The target is a DUF559 domain-containing protein from ecological metagenomes, and the sequence used here may be just one domain of it. The site brings together two parts of its chain, a stretch of strand and loop near the N-terminus and the face of a helix toward the C-terminal end.

The target sequence is: MKVVNLDGNPSNWKIRGSIVTLDNRTRSKYHILARQLLKERYPTITIVEEVPISVFHNNTLFLDFYIQIHQIAIEVHGEQHFKYTPHFHGNRMGFLSSQRNDTHKQLWCETNNIQLIILPYNKNEDEWRIKLE

The starting design, a helical minibinder of 64 residues, is: MSPRARRLARHADFLIENHSSDQTERLLERLIDVYEAEGNVSDEDLRELRRVAREILAEARRRE

Predicted complex (target, then binder):
Amino acid sequence: MKVVNLDGNPSNWKIRGSIVTLDNRTRSKYHILARQLLKERYPTITIVEEVPISVFHNNTLFLDFYIQIHQIAIEVHGEQHFKYTPHFHGNRMGFLSSQRNDTHKQLWCETNNIQLIILPYNKNEDEWRIKLE
Amino acid sequence: MSPRARRLARHADFLIENHSSDQTERLLERLIDVYEAEGNVSDEDLRELRRVAREILAEARRRE
């Protein structure tokens, strides 16, 4: 798929990632819920996860989920996406870097006509179903 | 025109082909904000980027 990165350079995006399975042993409860709701909504469509995107020449970020036929990306946002969390970020520079990465992903998706859906930790299962409709 | 401004112009052409002029305006503003936040673009270059974006949007809107 042809895409444009944030520095204006075109590239061929090779959609790579793991096909979503029901192996939940190393995933957060929010990620597991997202898998379940996505398989419920798209039972016959291939969903990939941990999909690398090159937002700048030497900066690769990862989408939580991607559905190629619909050009939809899904991001599960835990508490660390909304506030400084020392155990996750290490320091405030790490938090600012995380916020920058979220901004870069959002802009990259919108630039390339990819719908980005955010599933935030502070919403319940039914609210997530509505976001996925 | 600076090399970054030429890249922005090519980026804007891609956006115009794939988005409305209003969506393109918002995306270019956010892109220029990203460049400003990265801190390696001078104030003169930022003014040039904003001017180029406005000119491209004005041209695209005349065609609508």
């Amino acid at each position: 798929m042809k895409v444009v990165n944030l520095d204006g350079n075109p590239s061929n995006w090779k959609i790579r990632g793991s096909i979503v399975t029901l192996d939940n042993r190393t995933r957060s409860k929010y990620h597991i819920l997202a898998r379940q709701l996505l398989k419920e909504r798209y039972p016959t469509i291939t969903i990939v996860e941990e999909v690398p995107i090159s937002v700048f020449h030497n900066n690769t970020l990862f989408l939580d989920f991607y559905i190629q036929i619909h050009q939809i990306a899904i991001e599960v946002h835990g508490e660390q996406h909304f506030k400084y969390t020392p155990h996750f970020h290490g320091n405030r520079m790490g938090f600012l870097s995380s916020q920058r990465n979220d901004t870069h992903k959002q802009l990259w998706c919108e630039t390339n006509n990819i719908q980005l859906i955010i599933l935030p930790y502070n919403k319940n299962e039914d609210e997530w179903r509505i976001k996925l409709e | 025109m600076s090399p970054r401004a030429r890249r922005l112009a090519r980026h804007a052409d891609f956006l115009i082909e794939n988005h409305s002029s209003d969506q393109t305006e918002r995306l270019l503003e956010r892109l220029i904000d990203v460049y400003e936040a990265e801190g390696n673009v001078s104030d003169e270059d930022l003014r040039e980027l904003r001017r180029v974006a406005r000119e491209i949007l004005a041209e695209a809107r005349r065609r609508e």

The structures are all computed, and each change in binding described here is a prediction model's assessment of the interface, with nothing measured experimentally.

At the outset, the binder's first helix lays H11, F14 and L15 against the target. All three touch the target's T111, F14 also meets V4, and H11 reaches V4, L6 and G8. In the following loop, the binder's H19 hydrogen-bonds to the target backbone at E110 and T111. The binder's second helix sets L27, R30, L31 and V34 along the target helix, and its Y35 hydrogen-bonds to the backbone of the target's L6. Each mutant is made from the running best and compared with it, and substitutions are always in the binder.

With R30E, predicted affinity falls. The binder's R30 lies against the target's L107 and forms a salt bridge with E110, whereas the mutant cannot be placed on the target with confidence. Glutamate would put a negative charge beside E110, so the likely cause is an attraction turned into a repulsion. The starting design remains the running best.

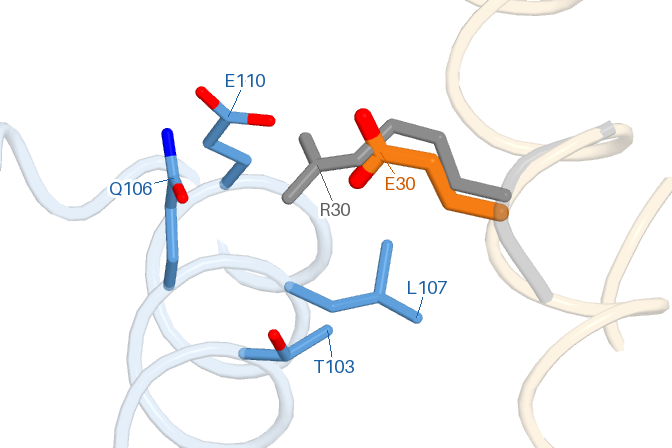
R30E overlaid on the earlier design's pose, with the old side chain in gray, the new one in orange, and the target's T103, Q106, L107 and E110 in blue. Each close-up shows one of several predicted models, with close polar atoms joined by dashes; a bond that most other predictions lack is treated as absent in the text.

The double mutant F14L/L31V makes the modelled interaction weaker. F14 rests on the target's V4 and T111, and L31 on its L6 and L107. Both replacements are hydrophobic but smaller, and may leave these surfaces poorly covered. No reliable pose emerges, and the cost cannot be divided between the two substitutions, so neither is kept.

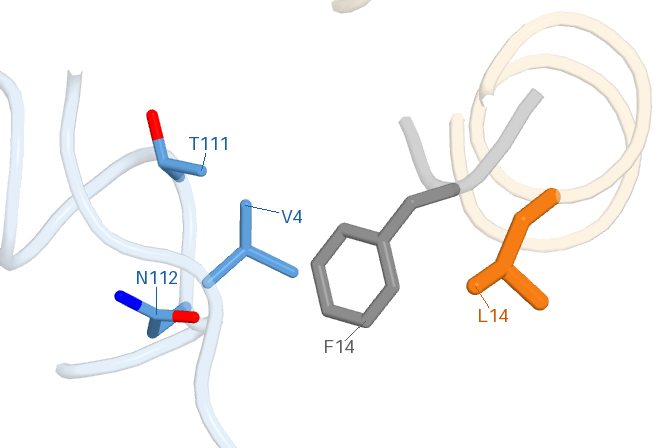
F14L superimposed on the earlier design's pose, near the target's V4, T111 and N112.

For R7Y/F14L, predicted affinity is lower, and the starting design stays in place. The binder's R7 only grazes the target's D7 and N9, so there is little direct contact to lose there, while F14 again gives up the ring that meets V4 and T111. The mutant's position on the target is uncertain. Having F14L in both pairs casts suspicion on it, although R7Y could contribute.

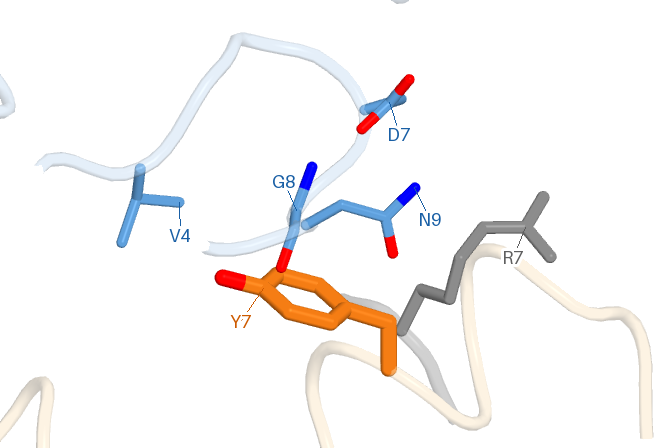
R7Y set into the earlier design's pose, with the target's V4, D7, G8 and N9.

H11Y/H19N increases predicted affinity and becomes the running best. Y11 keeps the histidine's contacts with the target's V4, L6, G8 and T111 and adds a hydrogen bond to T111. N19 gives up the backbone hydrogen bonds to E110 and T111 and merely brushes the target's N113. Nearby, the binder's R10 gains a hydrogen bond to the backbone of G8. Tyrosine looks well suited to a spot that offers both nonpolar surface and a threonine hydroxyl, but the substitutions arrive together and the gain belongs to the pair.

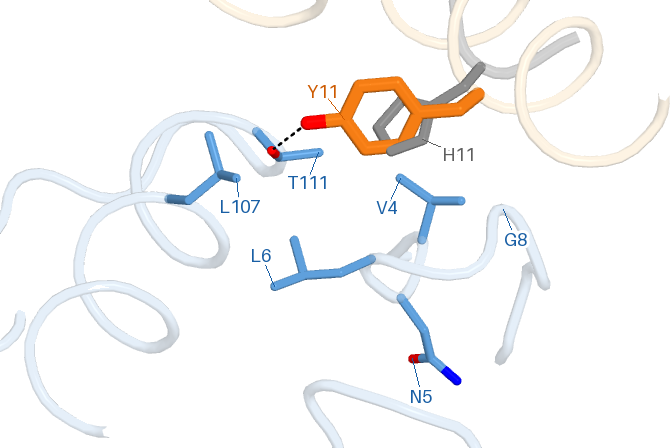
H11Y among the target's V4, N5, L6, G8, L107 and T111.

Predicted affinity drops sharply with R7K/L27Q, which is discarded. In the running best, R7 leans on the target's D7, and L27 makes only glancing contact with L107 and E110. Lysine preserves the positive charge, while glutamine puts a polar amide where there was hydrocarbon. The model finds no convincing placement for the mutant, and such modest contacts do not readily explain so large a loss.

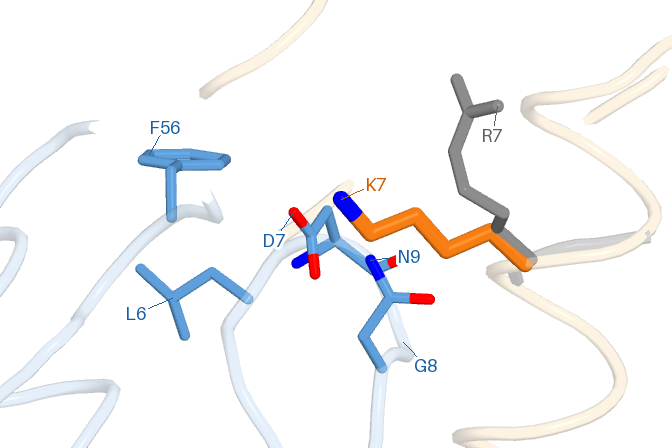
R7K overlaid on the earlier design's pose, beside the target's L6, D7, G8, N9 and F56.

With F14Y, the modelled interaction gets much stronger. The residue's own contacts do not explain this, since Y14 lies against the target's V4 just as F14 does. The differences appear elsewhere. The binder's R7 forms a salt bridge with the target's D7, and R10 hydrogen-bonds to the D7 backbone and settles against G8. Meanwhile L15 leaves T111, and both L31 and Y35 lose their hold on the target's L6. The added hydroxyl may favor a slightly different seating that engages the first helix more closely with the target's N-terminal loop. F14Y joins H11Y/H19N in the running best.

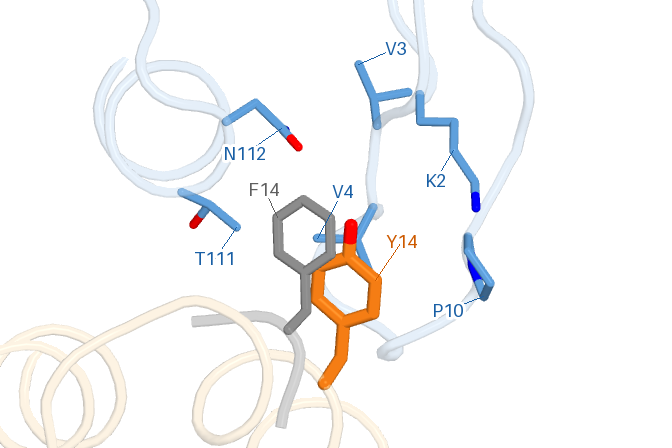
F14Y with the target's K2, V3, V4, P10, T111 and N112.

R7N/L27H lowers predicted affinity a great deal and is not carried forward. Asparagine cannot reproduce the salt bridge from R7 to the target's D7, and histidine puts a polar ring where L27 meets E110. With no trustworthy pose, either could be responsible. Like R7K/L27Q, this mutant makes position 27 more polar while also changing position 7.

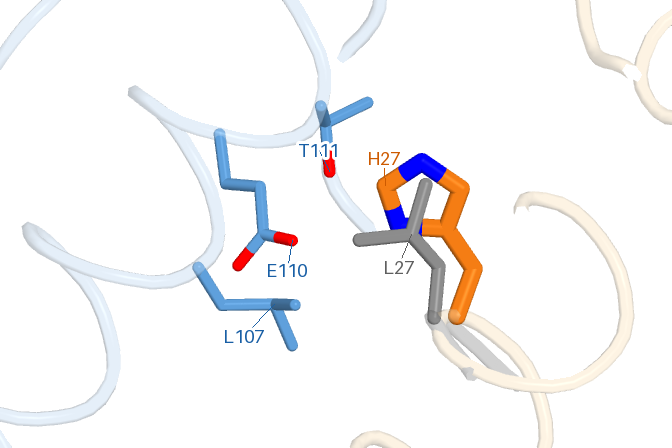
L27H superimposed on the earlier design's pose, facing the target's L107, E110 and T111.

The single substitution Y11K leaves the modelled interaction far weaker. Y11 spans the two parts of the site, touching the target's L6 and G8 on one side and hydrogen-bonding to T111 on the other. Lysine has no flat ring and would bring a charge into a largely nonpolar spot, which may be why the mutant has no well-defined position on the target. Tyrosine stays.

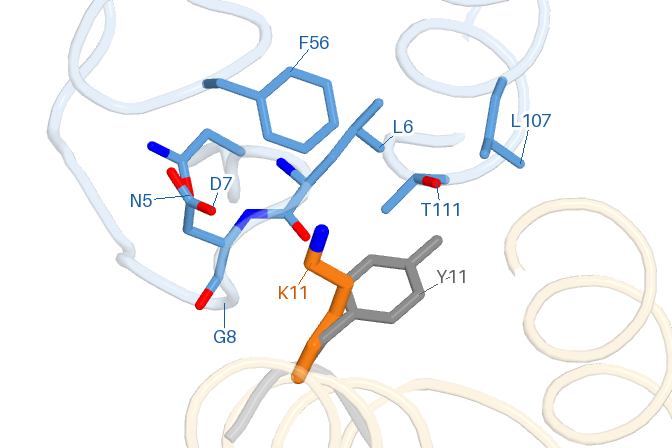
Y11K set into the earlier design's pose, surrounded by the target's N5, L6, D7, G8, F56, L107 and T111.

When R30L is introduced, predicted affinity falls steeply. Leucine could in principle cover the target's L107 as the arginine stem does, but it cannot pair with E110, and the mutant is not docked with any certainty. Together with R30E, this suggests that avoiding repulsion is not enough and that the salt bridge itself matters. R30 is retained.

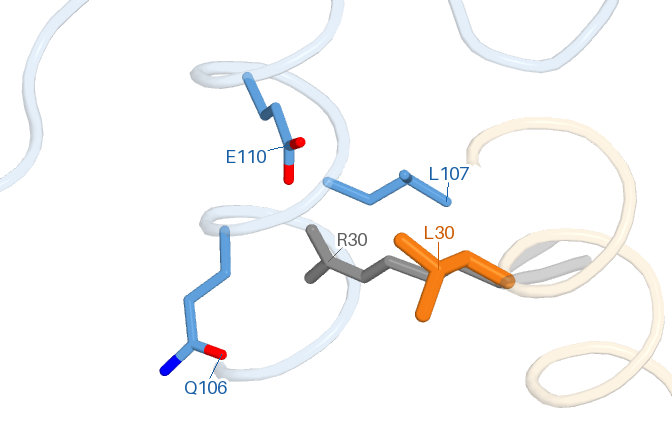
R30L overlaid on the earlier design's pose, next to the target's Q106, L107 and E110.

Predicted affinity is much lower for R10N/Y11I. The binder's R10 hydrogen-bonds to the target's N9 and the backbone of D7, and lies over G8. Asparagine may be too short to do the same, and isoleucine has neither the ring nor the hydroxyl that Y11 presents to L6, G8 and T111. The binding mode is unresolved and the two effects cannot be separated, so the running best is unchanged.

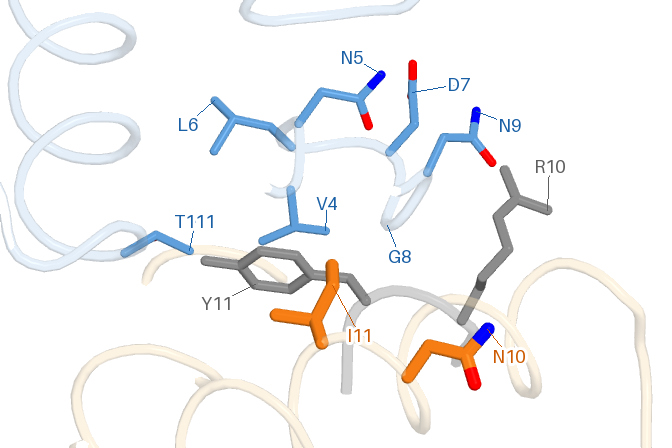
Y11I and R10N with the target's V4, N5, L6, D7, G8, N9 and T111.

R10M on its own also brings a large decrease in predicted affinity and is set aside. Methionine keeps much of arginine's length and could still rest on the target's G8, but its side chain cannot donate hydrogen bonds to N9 or the D7 backbone. No dependable pose is found. Nonpolar bulk seems a poor match for this polar stretch of the target.

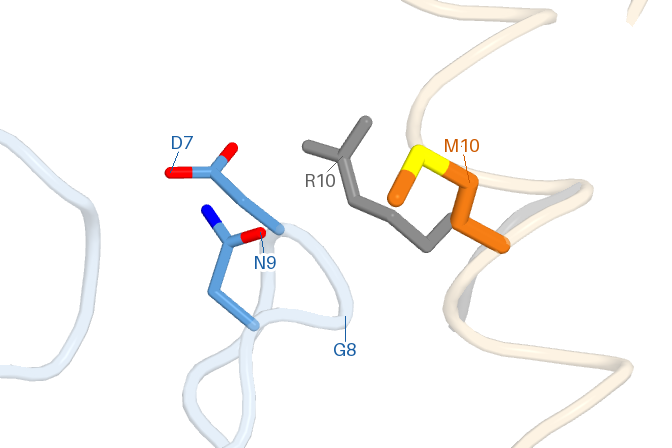
R10M superimposed on the earlier design's pose, alongside the target's D7, G8 and N9.

With L27M, predicted affinity rises. L27 contacts only the target's E110, whereas M27 reaches L107, E110 and T111, probably because a longer, unbranched side chain can follow the surface of the helix. Elsewhere, Y11 gains contact with the target's D7 and Y14 with T111. The binder's V34 shifts from the target's H104 to R100, and L31 loses a contact with F56. L27M is added to the running best.

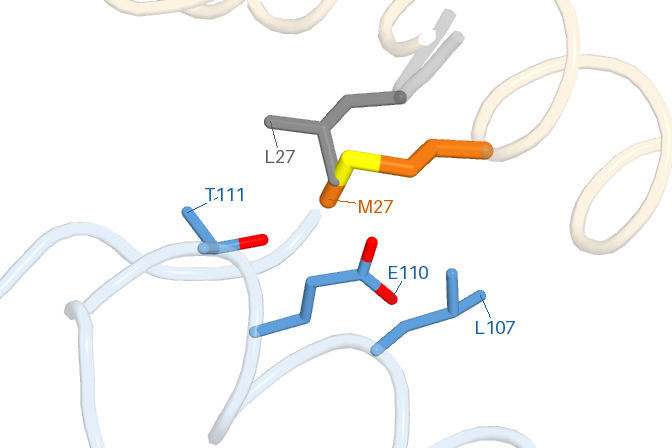
L27M against the target's L107, E110 and T111.

R10H leaves predicted affinity about the same. H10 keeps the hydrogen bond to the backbone of the target's D7, adds one to the backbone of G8, and rests against G8 and N9, though the hydrogen bond to N9 is gone. Set beside R10M, this suggests that the position needs hydrogen bonding to the target's backbone more than a full positive charge. With no clear gain, R10 remains.

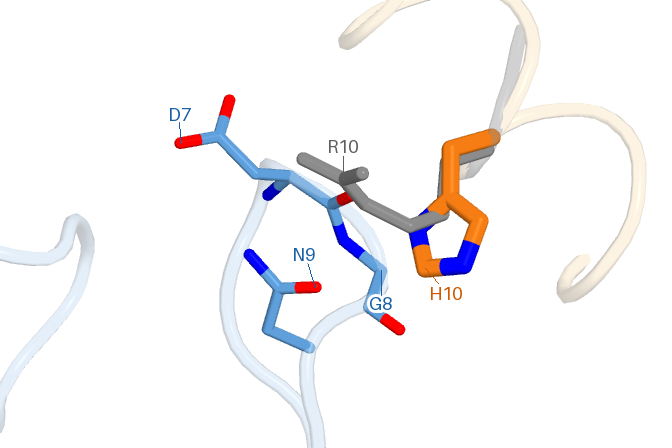
R10H beside the target's D7, G8 and N9.

The modelled interaction gets much weaker with Y11M/Q23K, and both substitutions are dropped. Methionine removes the ring that covers the target's L6, D7 and G8, along with the hydrogen bond to T111. Lysine replaces the binder's Q23, which hydrogen-bonds to the target's E110. It might seem a good partner for that glutamate, but the mutant yields no credible pose, and any effect of Q23K is confounded with the loss of Y11.

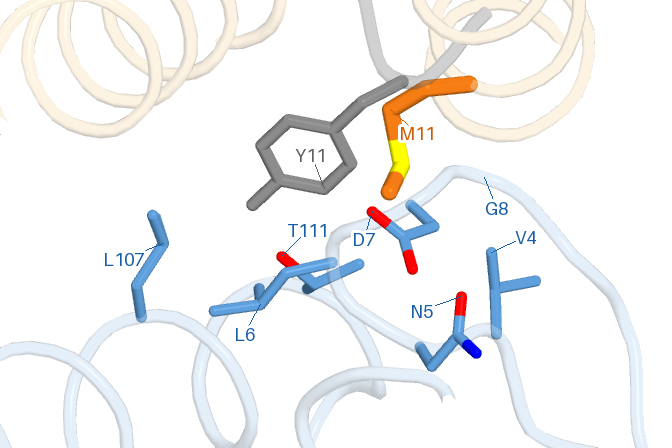
Y11M among the target's V4, N5, L6, D7, G8, L107 and T111.

For Y14L, predicted affinity decreases markedly. Y14 contacts the target's V4 and T111, and with leucine in its place the model cannot settle on an arrangement. Leucine is tested here in isolation, and the result agrees with both F14L pairs. A broad aromatic side chain appears to be needed at this spot, and Y14 is kept.

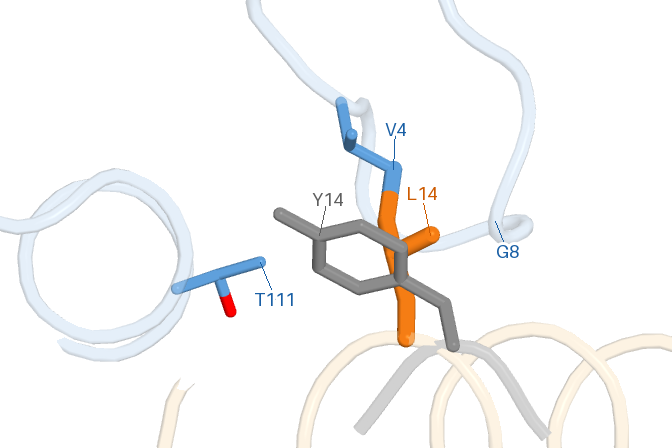
Y14L with the target's V4, G8 and T111.

Y11F/M27L sends predicted affinity far lower. F11 still lies against the target's L6, G8 and T111 and also touches V4, but it loses the D7 contact and the hydrogen bond to T111. L27 touches E110 and T111 without reaching L107. Elsewhere, the R7 salt bridge to the target's D7 breaks, Y14 leaves T111 and L31 leaves L107, while V34 returns to H104 and Y35 to the L6 backbone. Undoing L27M presumably accounts for some of the loss and the missing hydroxyl may add to it, but their shares are unknown. Y11 and M27 both stay.

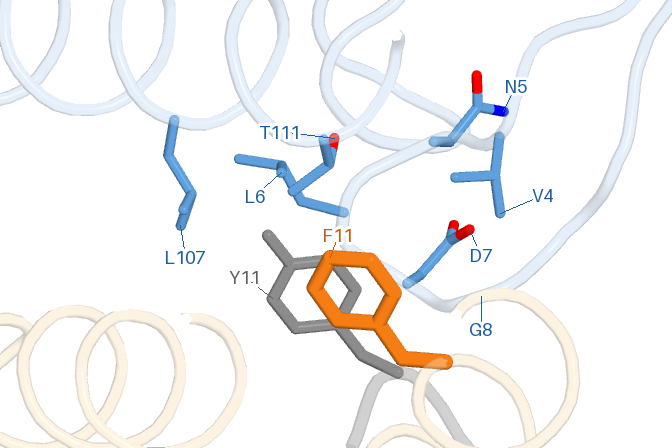
Y11F amid the target's V4, N5, L6, D7, G8, L107 and T111.

With R7S, predicted affinity is essentially unchanged, and the substitution is not adopted. S7 still touches the target's D7 but forms no salt bridge, and the binder's R10 picks up further contact with N9. The bridge therefore seems dispensable in this design. That hints that the losses with R7K/L27Q and R7N/L27H owe more to position 27, although neither polar residue is tested there alone.

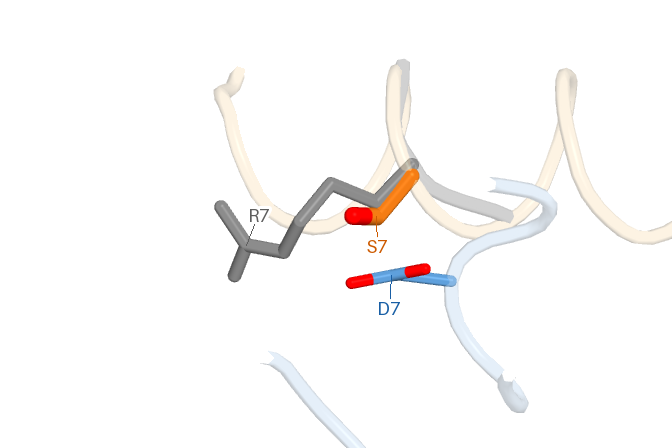
R7S next to the target's D7.

The best design overall carries H11Y/F14Y/H19N/L27M. Its predicted affinity is far higher than that of the starting design, and its interface is modelled with confidence.

Its sequence is: MSPRARRLARYADYLIENNSSDQTERMLERLIDVYEAEGNVSDEDLRELRRVAREILAEARRRE

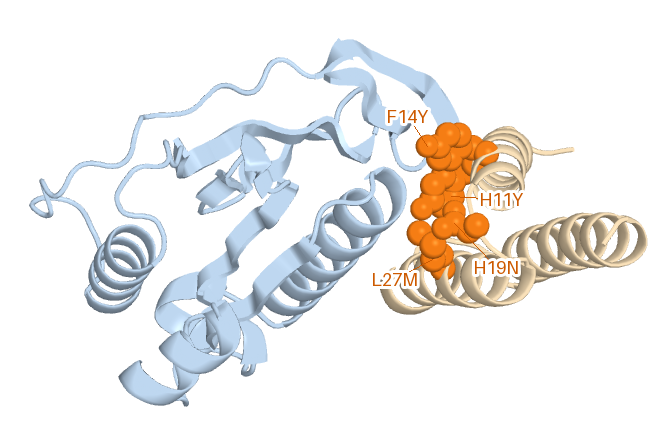
The whole final complex, with the target in pale blue, the binder in pale orange, and side chains that differ from the start as orange spheres.

Against this target, the predictions favor a binder that ties the N-terminal strand and loop to the helix bearing L107, E110 and T111. On the binder's first helix, that means tyrosine at position 11, covering the target's L6 to G8 and hydrogen-bonding to T111, and tyrosine at position 14, across V4 and T111. Position 10 does well with arginine or histidine, both of which hydrogen-bond to the target's loop backbone, while position 7 accepts serine about as well as arginine.

On the second helix, the predictions favor methionine at position 27, lying along the target's L107, E110 and T111, and arginine at position 30, paired with E110. The binder's Q23 hydrogen-bonds to E110, L31 touches L107, V34 meets R100 and T103, and E38 forms a salt bridge with R100, but none of these is tested individually. The clearest things to avoid are lysine at 11, leucine at 14, methionine at 10, and glutamate or leucine at 30. Other replacements for Y11 and polar residues at 27 also look unfavorable, though that evidence comes only from double mutants.